How does a small protein grip a surface crowded with negative charge? This site, on a peptidase from Bacteroidota, is a glutamate-rich helix beside a short strand, with a few aromatic and aliphatic side chains among the acids. A binder has to accommodate the carboxylates, which are costly to strip of water, while fitting against the nonpolar surface between them.

The target sequence is: MLQATIKSLPNEDISILIKVPNSGTMYLCDCGEASLLTVKEAQSISALFISHTHIDHFSNFDGIFRHQIGSGEKVVICGPENIQQQVQSRLQSYTWNLVDENAIEYEIREIISPKEIKVYTIKPPLWNLTWVKNQDFLYEDQFLDVECTVLDHKTNSIAYLFKEKDSITFKENASLFKRGKWIGALKAAFEENDADQNIEIEGINHRAGDLFHLLLRTEGYKLGVIMDHAAQEENYIKIRTVFKEADLVYIETFYKDTDREFAKINYHSFASASGKIMQESKVKEAVPIHFSRRYTESDIAEIETAFYEAFRSDEV

The starting binder, a 68-residue minibinder, is: LPESLRRLLASVDPESEKILRKMIRLTKRAQRVNAEAAERILALHREKLAERGVTVPDEAGRWLLEKD

Modelled complex:
């Protein structure tokens, strides 16, 4: 299942690394200053998911692309409205006279809404934006799909849901046949619900539907990342809908409950509010993230205490 | 619950018992997904208990931070 790691210390900006098990593929949620993010990890990021472009969520974008340029890879960048211009401006602020167009390609996905995504490409040395297409989905690859919602933080702040693809495996007692290419054929028939396909195993023909009982479909892991957002009902309607029954959600919890007036003024969340919306969304597990730099370790423990007090496993 | 925690719960005043039960529940809740949060929650509540003259045994602290 997907593995998330917070790459920032509590007194740093925010960056969350998502790793696919048994793969070199990684994703990054926000590019804040994060001392725990390694050069090798930065080089392995295939897609970035930017919530918004406040400095503490975008300041380390340079630290990412400087380790990727020269790889010849294609890297996806997802972000809010205007992300393509902000990425371009950052890249164009440097001198690129020794770099050609084969050094890297960025595909930038501007989120207008969850169903309206504008796609651009950008390449060195001039970093001109080229519009490619519009699409009605955010991101997919062989491992996962990513959905989003647009939250209010006095600017658009994108929350992301990472949905690992369903897996098809044999049940524990299903090892009655020798391994062969029939395994792939049977799994493909099961995926497509093609029960009438002929499957040859050890010289004997089988109807695929007669073998489906050997297979187990496991629902893909759902991992949510909710960065800066106002603690308000307009956001909570979207959170309850998109993150309903997610397996794990990381959620911004910037303030202590005693500082809730600062949360209101700054369009942030606070300990019990973040805990409560996770409970109401019926998420299985939740993690408070992104604490104000004003707080001590003891203050952070108070935030976490109030968060988990509000995030109960049941509503009794 | 380990015997050291059962004995402690049985031997303390009602307010310290509330703090202990909260510590146990929230530390175990956090430990499922966030080991660093579990450590901070445990440390905070041990400090509150120490101010009340209640010492959480080191063995009990280790048990609270173990994964299920």
């Amino acid at each position: 299942m997907l593995q998330a790691t917070i790459k920032s210390l509590p007194n740093e900006d925010i960056s969350i690394l998502i790793k696919v098990p048994n793969s070199g593929t990684m994703y990054l949620c926000d590019c804040g200053e994060a001392s725990l993010l390694t050069v090798k990890e930065a080089q392995s990021i295939s897609a970035l998911f930017i919530s918004h472009t406040h400095i503490d969520h975008f300041s380390n974008f340079d630290g990412i692309f400087r380790h990727q340029i020269g790889s010849g890879e294609k890297v996806v960048i997802c972000g809010p409205e205007n992300i393509q211009q902000q990425v371009q401006s950052r890249l164009q602020s440097y001198t690129w006279n020794l770099v050609d167009e084969n050094a890297i390609e960025y595909e930038i996905r501007e989120i207008i809404s969850p169903k309206e995504i504008k796609v651009y490409t950008i390449k060195p040395p001039l970093w001109n934006l080229t519009w490619v297409k519009n699409q009605d989905f955010l991101y997919e690859d062989q491992f996962l799909d990513v959905e989003c919602t647009v939250l209010d933080h006095k600017t658009n702040s994108i929350a992301y849901l990472f949905k690992e693809k369903d897996s098809i495996t044999f049940k524990e007692n299903a090892s009655l046949f020798k391994r062969g290419k029939w395994i792939g054929a049977l799994k493909a028939a099961f995926e497509e619900n093609d029960a009438d396909q002929n499957i040859e195993i050890e010289g004997i023909n089988h109807r695929a539907g007669d073998l489906f009982h050997l297979l187990l479909r496991t629902e893909g892991y759902k991992l949510g990342v909710i960065m800066d957002h106002a603690a308000q009902e307009e956001n909570y309607i979207k959170i309850r809908t998109v993150f309903k029954e997610a397996d794990l959600v990381y959620i911004e919890t910037f303030y202590k409950d005693t500082d809730r007036e600062f949360a209101k003024i700054n369009y942030h969340s606070f300990a019990s509010a973040s805990g409560k919306i996770m409970q109401e969304s019926k998420v299985k597990e939740a993690v408070p993230i992104h604490f104000s730099r004003r707080y001590t370790e003891s203050d952070i423990a108070e935030i976490e205490t109030a968060f988990y007090e509000a995030f109960r496993s049941d509503e009794v | 619950l380990p015997e050291s925690l059962r004995r402690l719960l049985a031997s303390v005043d009602p307010e310290s018992e509330k703090i202990l039960r909260k510590m146990i529940r929230l530390t175990k809740r956090a430990q499922r997904v966030n080991a660093e949060a579990a450590e901070r929650i445990l440390a905070l509540h041990r400090e509150k208990l120490a101010e009340r003259g209640v010492t959480v045994p080191d063995e009990a602290g280790r048990w609270l931070l173990e994964k299920d």

Every structure and effect here comes from computer prediction rather than measurement. The binder meets the target with its second and third helices and the loop joining them. Each variant is compared with the parent, meaning the best design so far. Replacements are always in the binder, and residues numbered above 68 belong to the target.

Q: What does tryptophan in place of Arg29 do to the interaction with the target?

A: It is predicted to loosen it greatly. In the parent, Arg29 on the second helix forms a salt bridge with the target's Glu285 and lies against Tyr308 and Phe311. An indole cannot supply that charge, which may matter in this setting, but the variant has no reliable bound structure to inspect. The parent stays.

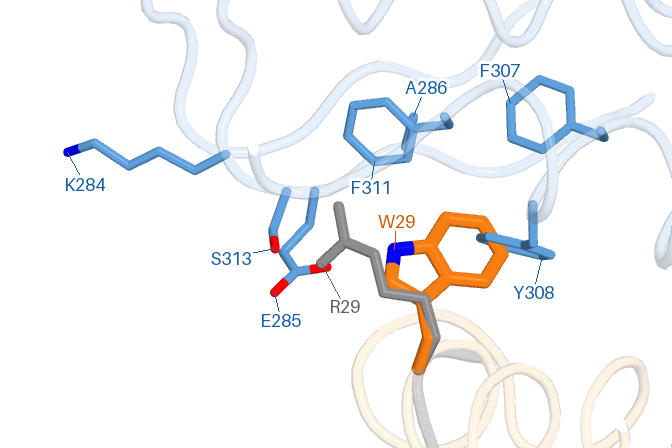
Tryptophan in place of Arg29, overlaid on the parent's pose near target Glu285, Tyr308 and Phe311, with the old side chain gray, the new one orange and target residues blue. Throughout, dashed lines are the polar contacts of just the one model drawn; a bond that most other predictions lack is treated as absent in the text.

Q: Keep, cut or indifferent: serine in place of Lys22, histidine in place of Arg25 and valine in place of Ala37?

A: Cut; predicted binding is far worse. Lys22 rests against the target's Glu309, Arg25 has no stable partner, and Ala37, on the third helix, touches Glu304. The variant sheds positive charge and puts a branched side chain beside an acid. Either could hurt, but no dependable pose emerges and the replacements cannot be judged separately.

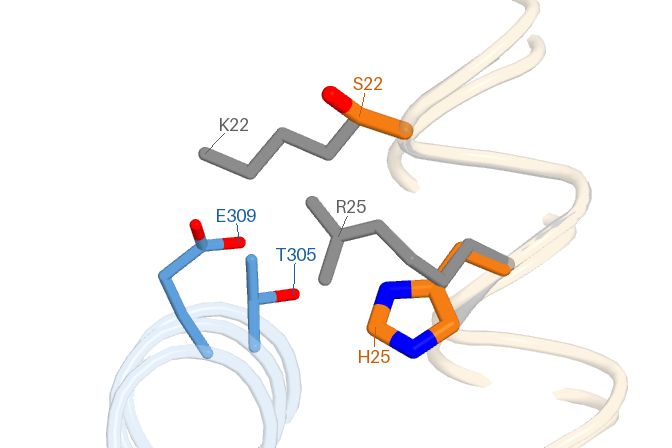
Serine in place of Lys22 and histidine in place of Arg25, overlaid on the parent's pose near target Thr305 and Glu309.

Q: Does binding survive methionine in place of Asn34, histidine in place of Ala37 and glutamine in place of Leu44 intact?

A: No, it weakens sharply in the prediction, and the variant is dropped. In the parent, the loop residue Asn34 touches the target's Val287, Ala37 meets Glu304, and Leu44 covers Ala301 and Glu302. Crowding at position 37 or lost nonpolar cover at 44 are plausible causes, though there is no trustworthy complex to check.

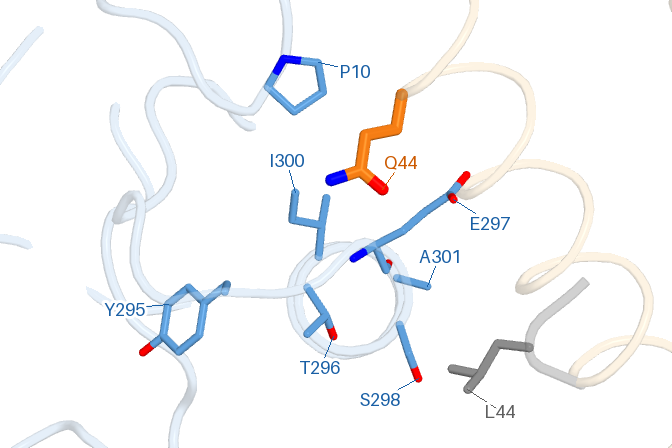
Glutamine in place of Leu44, overlaid on the parent's pose near target Glu297, Ser298, Ile300 and Ala301.

Q: What does serine in place of Asn34 do to affinity for the target?

A: It lowers predicted affinity a great deal, so the parent stands. Serine keeps the loop position polar but has less reach toward the target's Val287. The variant cannot be placed on the target with confidence, and that contact alone does not explain so large an effect.

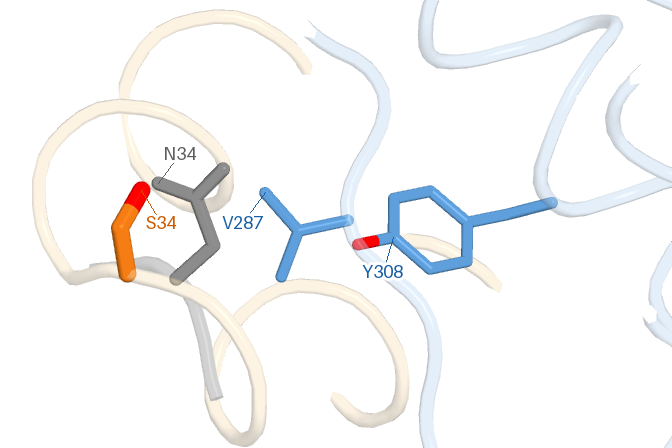
Serine in place of Asn34, overlaid on the parent's pose beside target Val287 and Tyr308.

Q: If I introduce glutamine in place of Lys22, tryptophan in place of Arg29 and arginine in place of Glu47, does binding go down?

A: No, predicted binding goes up by a wide margin, and this variant becomes the parent. Gln22 hydrogen-bonds to the target's Glu309, which lysine only leaned on. Trp29 gives up arginine's bridge to Glu285, lying instead against Arg312 and Glu315 and hydrogen-bonding to the latter. On the third helix, Arg47 hydrogen-bonds to Ser298, whereas glutamate had no stable contact. Elsewhere, the binder's Asn34 gains a hydrogen bond to Tyr308, while its Arg32 comes near the like-charged Arg312.

Tryptophan alone fared badly, so its value evidently depends on one or both companions. Reversing the charge at position 47 plausibly suits the acidic surface, but no single replacement can claim the gain.

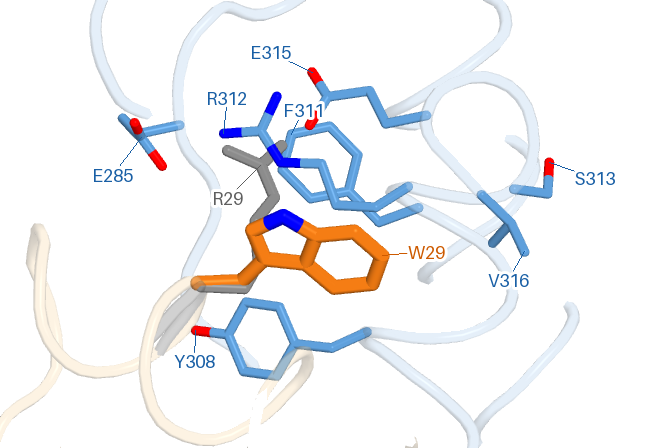
Tryptophan in place of Arg29, with target Glu285, Tyr308, Arg312 and Glu315.

Q: Does tryptophan in place of Asn34 push affinity up or down?

A: Down, steeply, according to the prediction, and it is not kept. Asn34 now sits between the target's Val287 and Tyr308, touching one and hydrogen-bonding to the other. An indole may be too bulky for this loop position, although no credible pose is available to show a clash.

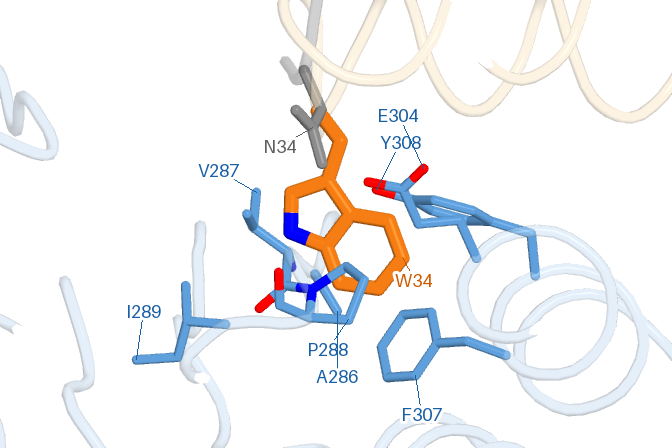
Tryptophan in place of Asn34, overlaid on the parent's pose among target Val287, Pro288, Glu304 and Tyr308.

Q: What does glutamine in place of Arg32 do to the interaction?

A: Nothing notable; the modelled interaction holds, and the parent is retained. Arg32, late in the second helix, bridges to the target's Glu285 but also lies close to Arg312. Glutamine makes no lasting contact, so lost attraction and relieved repulsion may roughly cancel. The binder's Val33 also leaves Leu248, and Asn34 loses its bond to Tyr308, which suggests that neither contact is essential.

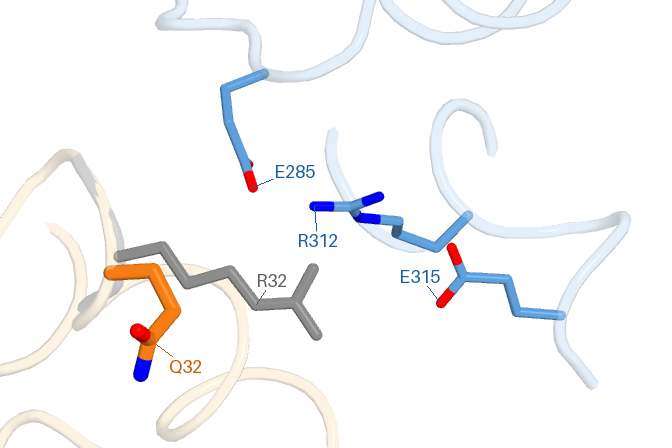
Glutamine in place of Arg32, with target Glu285, Arg312 and Glu315.

Q: Keep, cut or indifferent: methionine in place of Arg25, proline in place of Val33 and lysine in place of Arg40?

A: Cut; binding is expected to be much worse. In this parent, Arg25 forms a salt bridge with the target's Glu309, Val33 touches Leu248, Glu285 and Val287, and Arg40 lies along Ile300 and Ala301 while pairing with Glu304. Methionine removes a charge, proline can distort a helix, and lysine lacks arginine's broad hydrogen-bonding head. With no convincing complex, any of them could be responsible.

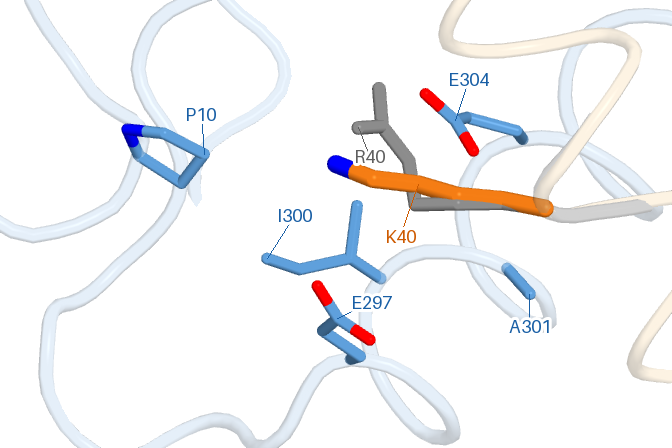
Lysine in place of Arg40, overlaid on the parent's pose near target Ile300, Ala301 and Glu304.

Q: Does binding survive glutamate in place of Arg32 and tyrosine in place of Arg47 intact?

A: No, it is predicted to weaken severely, leaving the parent unchanged. The arginines engage the target's Glu285 and Ser298, respectively, and the variant finds no secure pose. Since neutral glutamine is tolerated at 32, the likelier causes are an acid placed near Glu285, the loss of Arg47, or both.

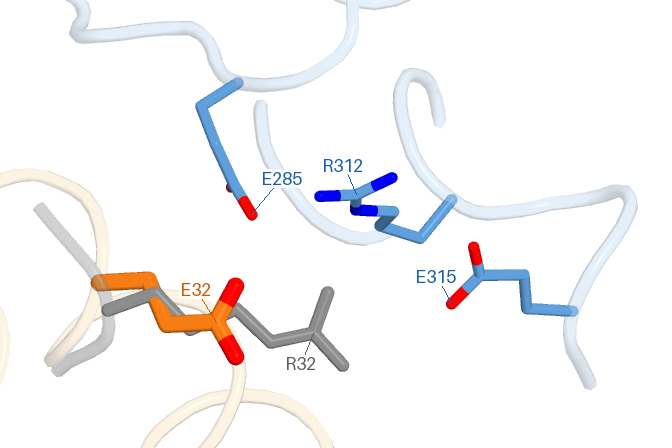
Glutamate in place of Arg32, overlaid on the parent's pose near target Glu285, Arg312 and Glu315.

Q: What does alanine in place of Val33 do to affinity?

A: It raises predicted affinity, and the variant becomes the parent. Valine, at the end of the second helix, touches the target's Leu248, Glu285 and Val287; alanine retains only Glu285. The binder's Arg32 also loses its salt bridge to that glutamate. The contacts therefore do not explain the gain. Alanine favors a helix more than valine does, and its small size may let the binder settle more comfortably against the strand.

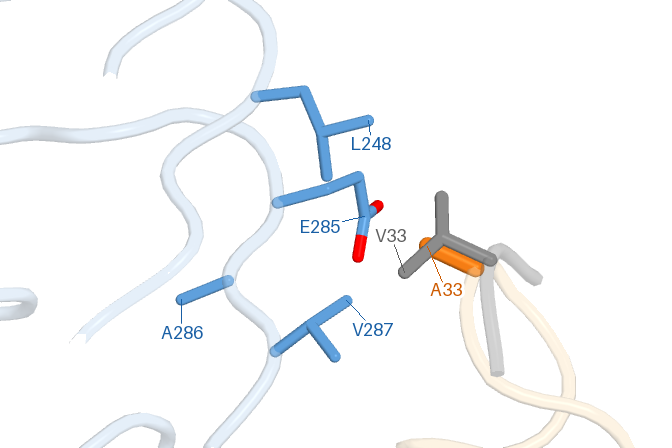
Alanine in place of Val33, with target Leu248, Glu285 and Val287.

Q: If I introduce methionine in place of Gln22, methionine in place of Leu26 and leucine in place of Arg47, does binding go down?

A: Yes, predicted binding drops, and the variant is set aside. Met22 lies against the target's Thr305 and Glu309, which glutamine only grazes in this parent. Met26 keeps leucine's contacts with Tyr308 and Glu309 but loses Thr305. Leu47 cannot make arginine's hydrogen bond to Ser298, and the binder's Arg25 loses its bridge to Glu309. The extra nonpolar contact at 22 seems not to repay these losses.

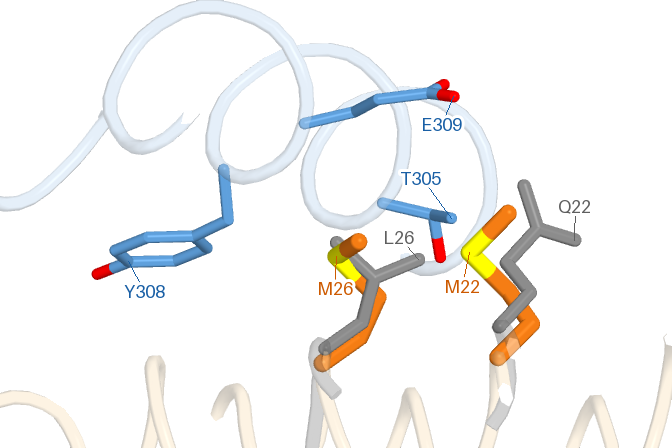
Methionine in place of both Gln22 and Leu26, with target Thr305, Tyr308 and Glu309.

Q: Do valine in place of Leu26, tyrosine in place of Arg32 and tryptophan in place of Arg40 push affinity up or down?

A: Far down, in the prediction, so the parent remains. There, Leu26 touches the target's Thr305, Tyr308 and Glu309, Arg32 now pairs with Glu315, and Arg40 pairs with Glu304. Aromatic rings can replace neither salt bridge, and valine is less at home in a helix than leucine. Without a reliable structure, their shares of the loss are unknown.

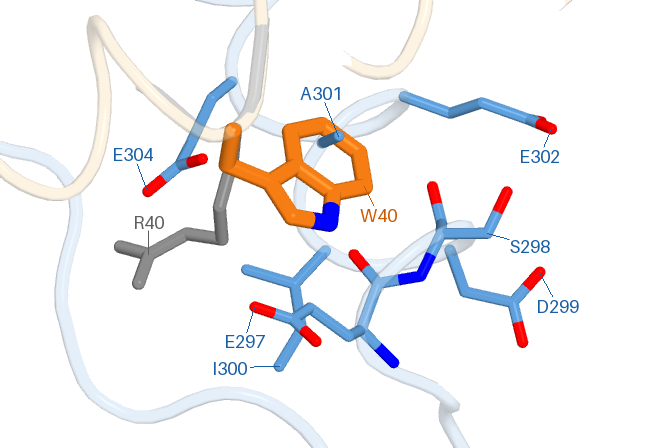
Tryptophan in place of Arg40, overlaid on the parent's pose near target Glu297, Ile300, Ala301 and Glu304.

Q: What do alanine in place of Leu26 and serine in place of Asn34 do to the interaction?

A: They are predicted to tighten it, and both are carried forward. Ala26 gives up leucine's contacts with the target's Tyr308 and Glu309 and only brushes Thr305. Ser34 still touches Val287 but lacks the hydrogen bond to Tyr308, and the binder's Ala33 leaves Glu285. Meanwhile, Gln22 settles against Thr305, and Arg25 and Trp29 against Glu309, suggesting that smaller side chains let their neighbors fit more closely. Serine alone did badly in the starting design, so its effect appears to depend on its surroundings, and the credit here belongs to the pair.

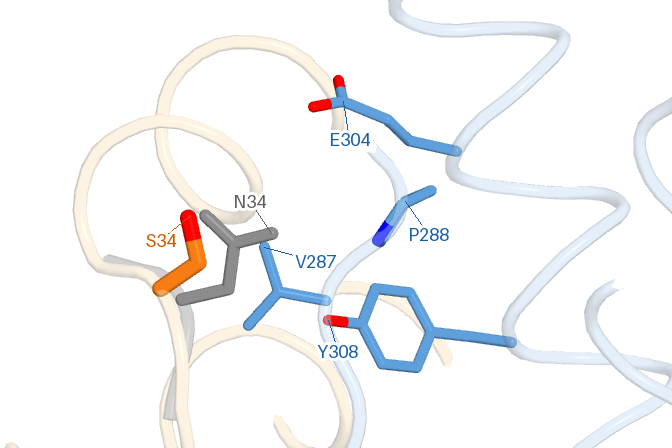
Serine in place of Asn34, with target Val287, Pro288, Glu304 and Tyr308.

Q: Keep, cut or indifferent: methionine in place of Gln22 and glutamate in place of Arg47?

A: Cut; computed binding worsens greatly. In the parent, Gln22 touches the target's Thr305 and Arg47 hydrogen-bonds to Ser298. Restoring glutamate at 47 puts negative charge near an acidic stretch, a plausible penalty. However, the variant has no well-defined pose, and methionine may contribute.

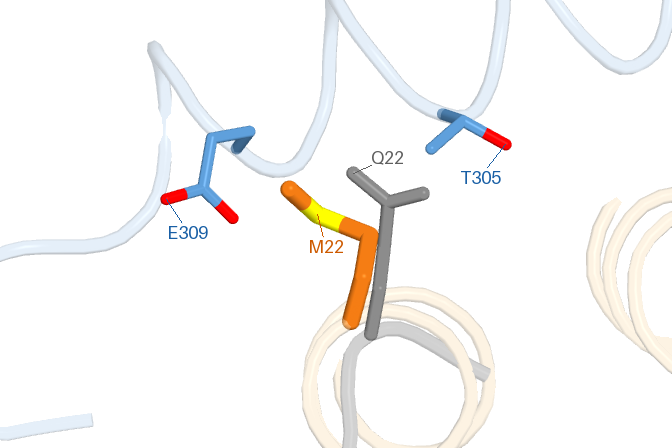
Methionine in place of Gln22, overlaid on the parent's pose beside target Thr305 and Glu309.

The best design overall carries Gln22, Ala26, Trp29, Ala33, Ser34 and Arg47. It has a confidently modelled interface and is predicted to bind far better than the starting design.

Its sequence is: LPESLRRLLASVDPESEKILRQMIRATKWAQRASAEAAERILALHRRKLAERGVTVPDEAGRWLLEKD

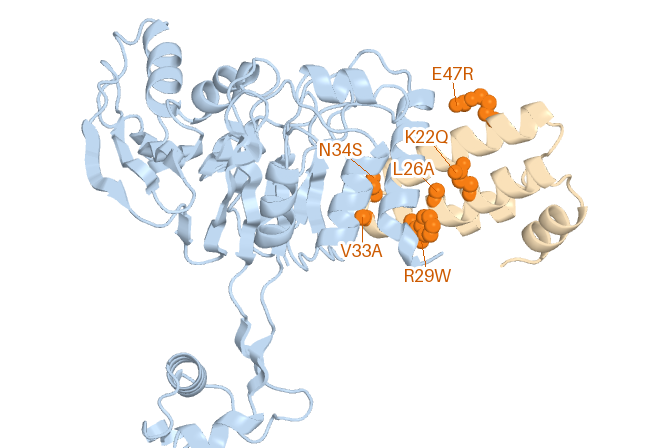
The final complex, with the target pale blue, the binder pale orange and side chains that differ from the start shown as orange spheres.

The predictions favor a binder that lines the target's acidic helix with long, positively charged or polar side chains. Arg25 pairs with Glu309, Arg40 with Glu304, and Arg47 reaches Ser298, while Gln22 rests on Thr305. Every variant that removes one of these arginines loses ground, though always with other replacements present. Arg32 pairs with Glu315, but neutral glutamine serves about as well in an earlier parent.

Trp29 supplies a broad ring against the target's Tyr308, Glu309, Arg312 and Glu315, and is favored only alongside Gln22 and Arg47. The binder's Ala30, Ala37, Ile41, Leu44 and His45 complete the packing along the same helix. Small side chains are favored at 33 and, as a pair in the improved background, at 26 and 34.

The predictions argue against a bulky ring at 34 and, less directly, against acids at 32 or 47, proline at 33, and trading the polar residues at 22 and 47 for nonpolar ones. They also caution against judging a replacement by how many contacts it makes, or by its effect in a single parent.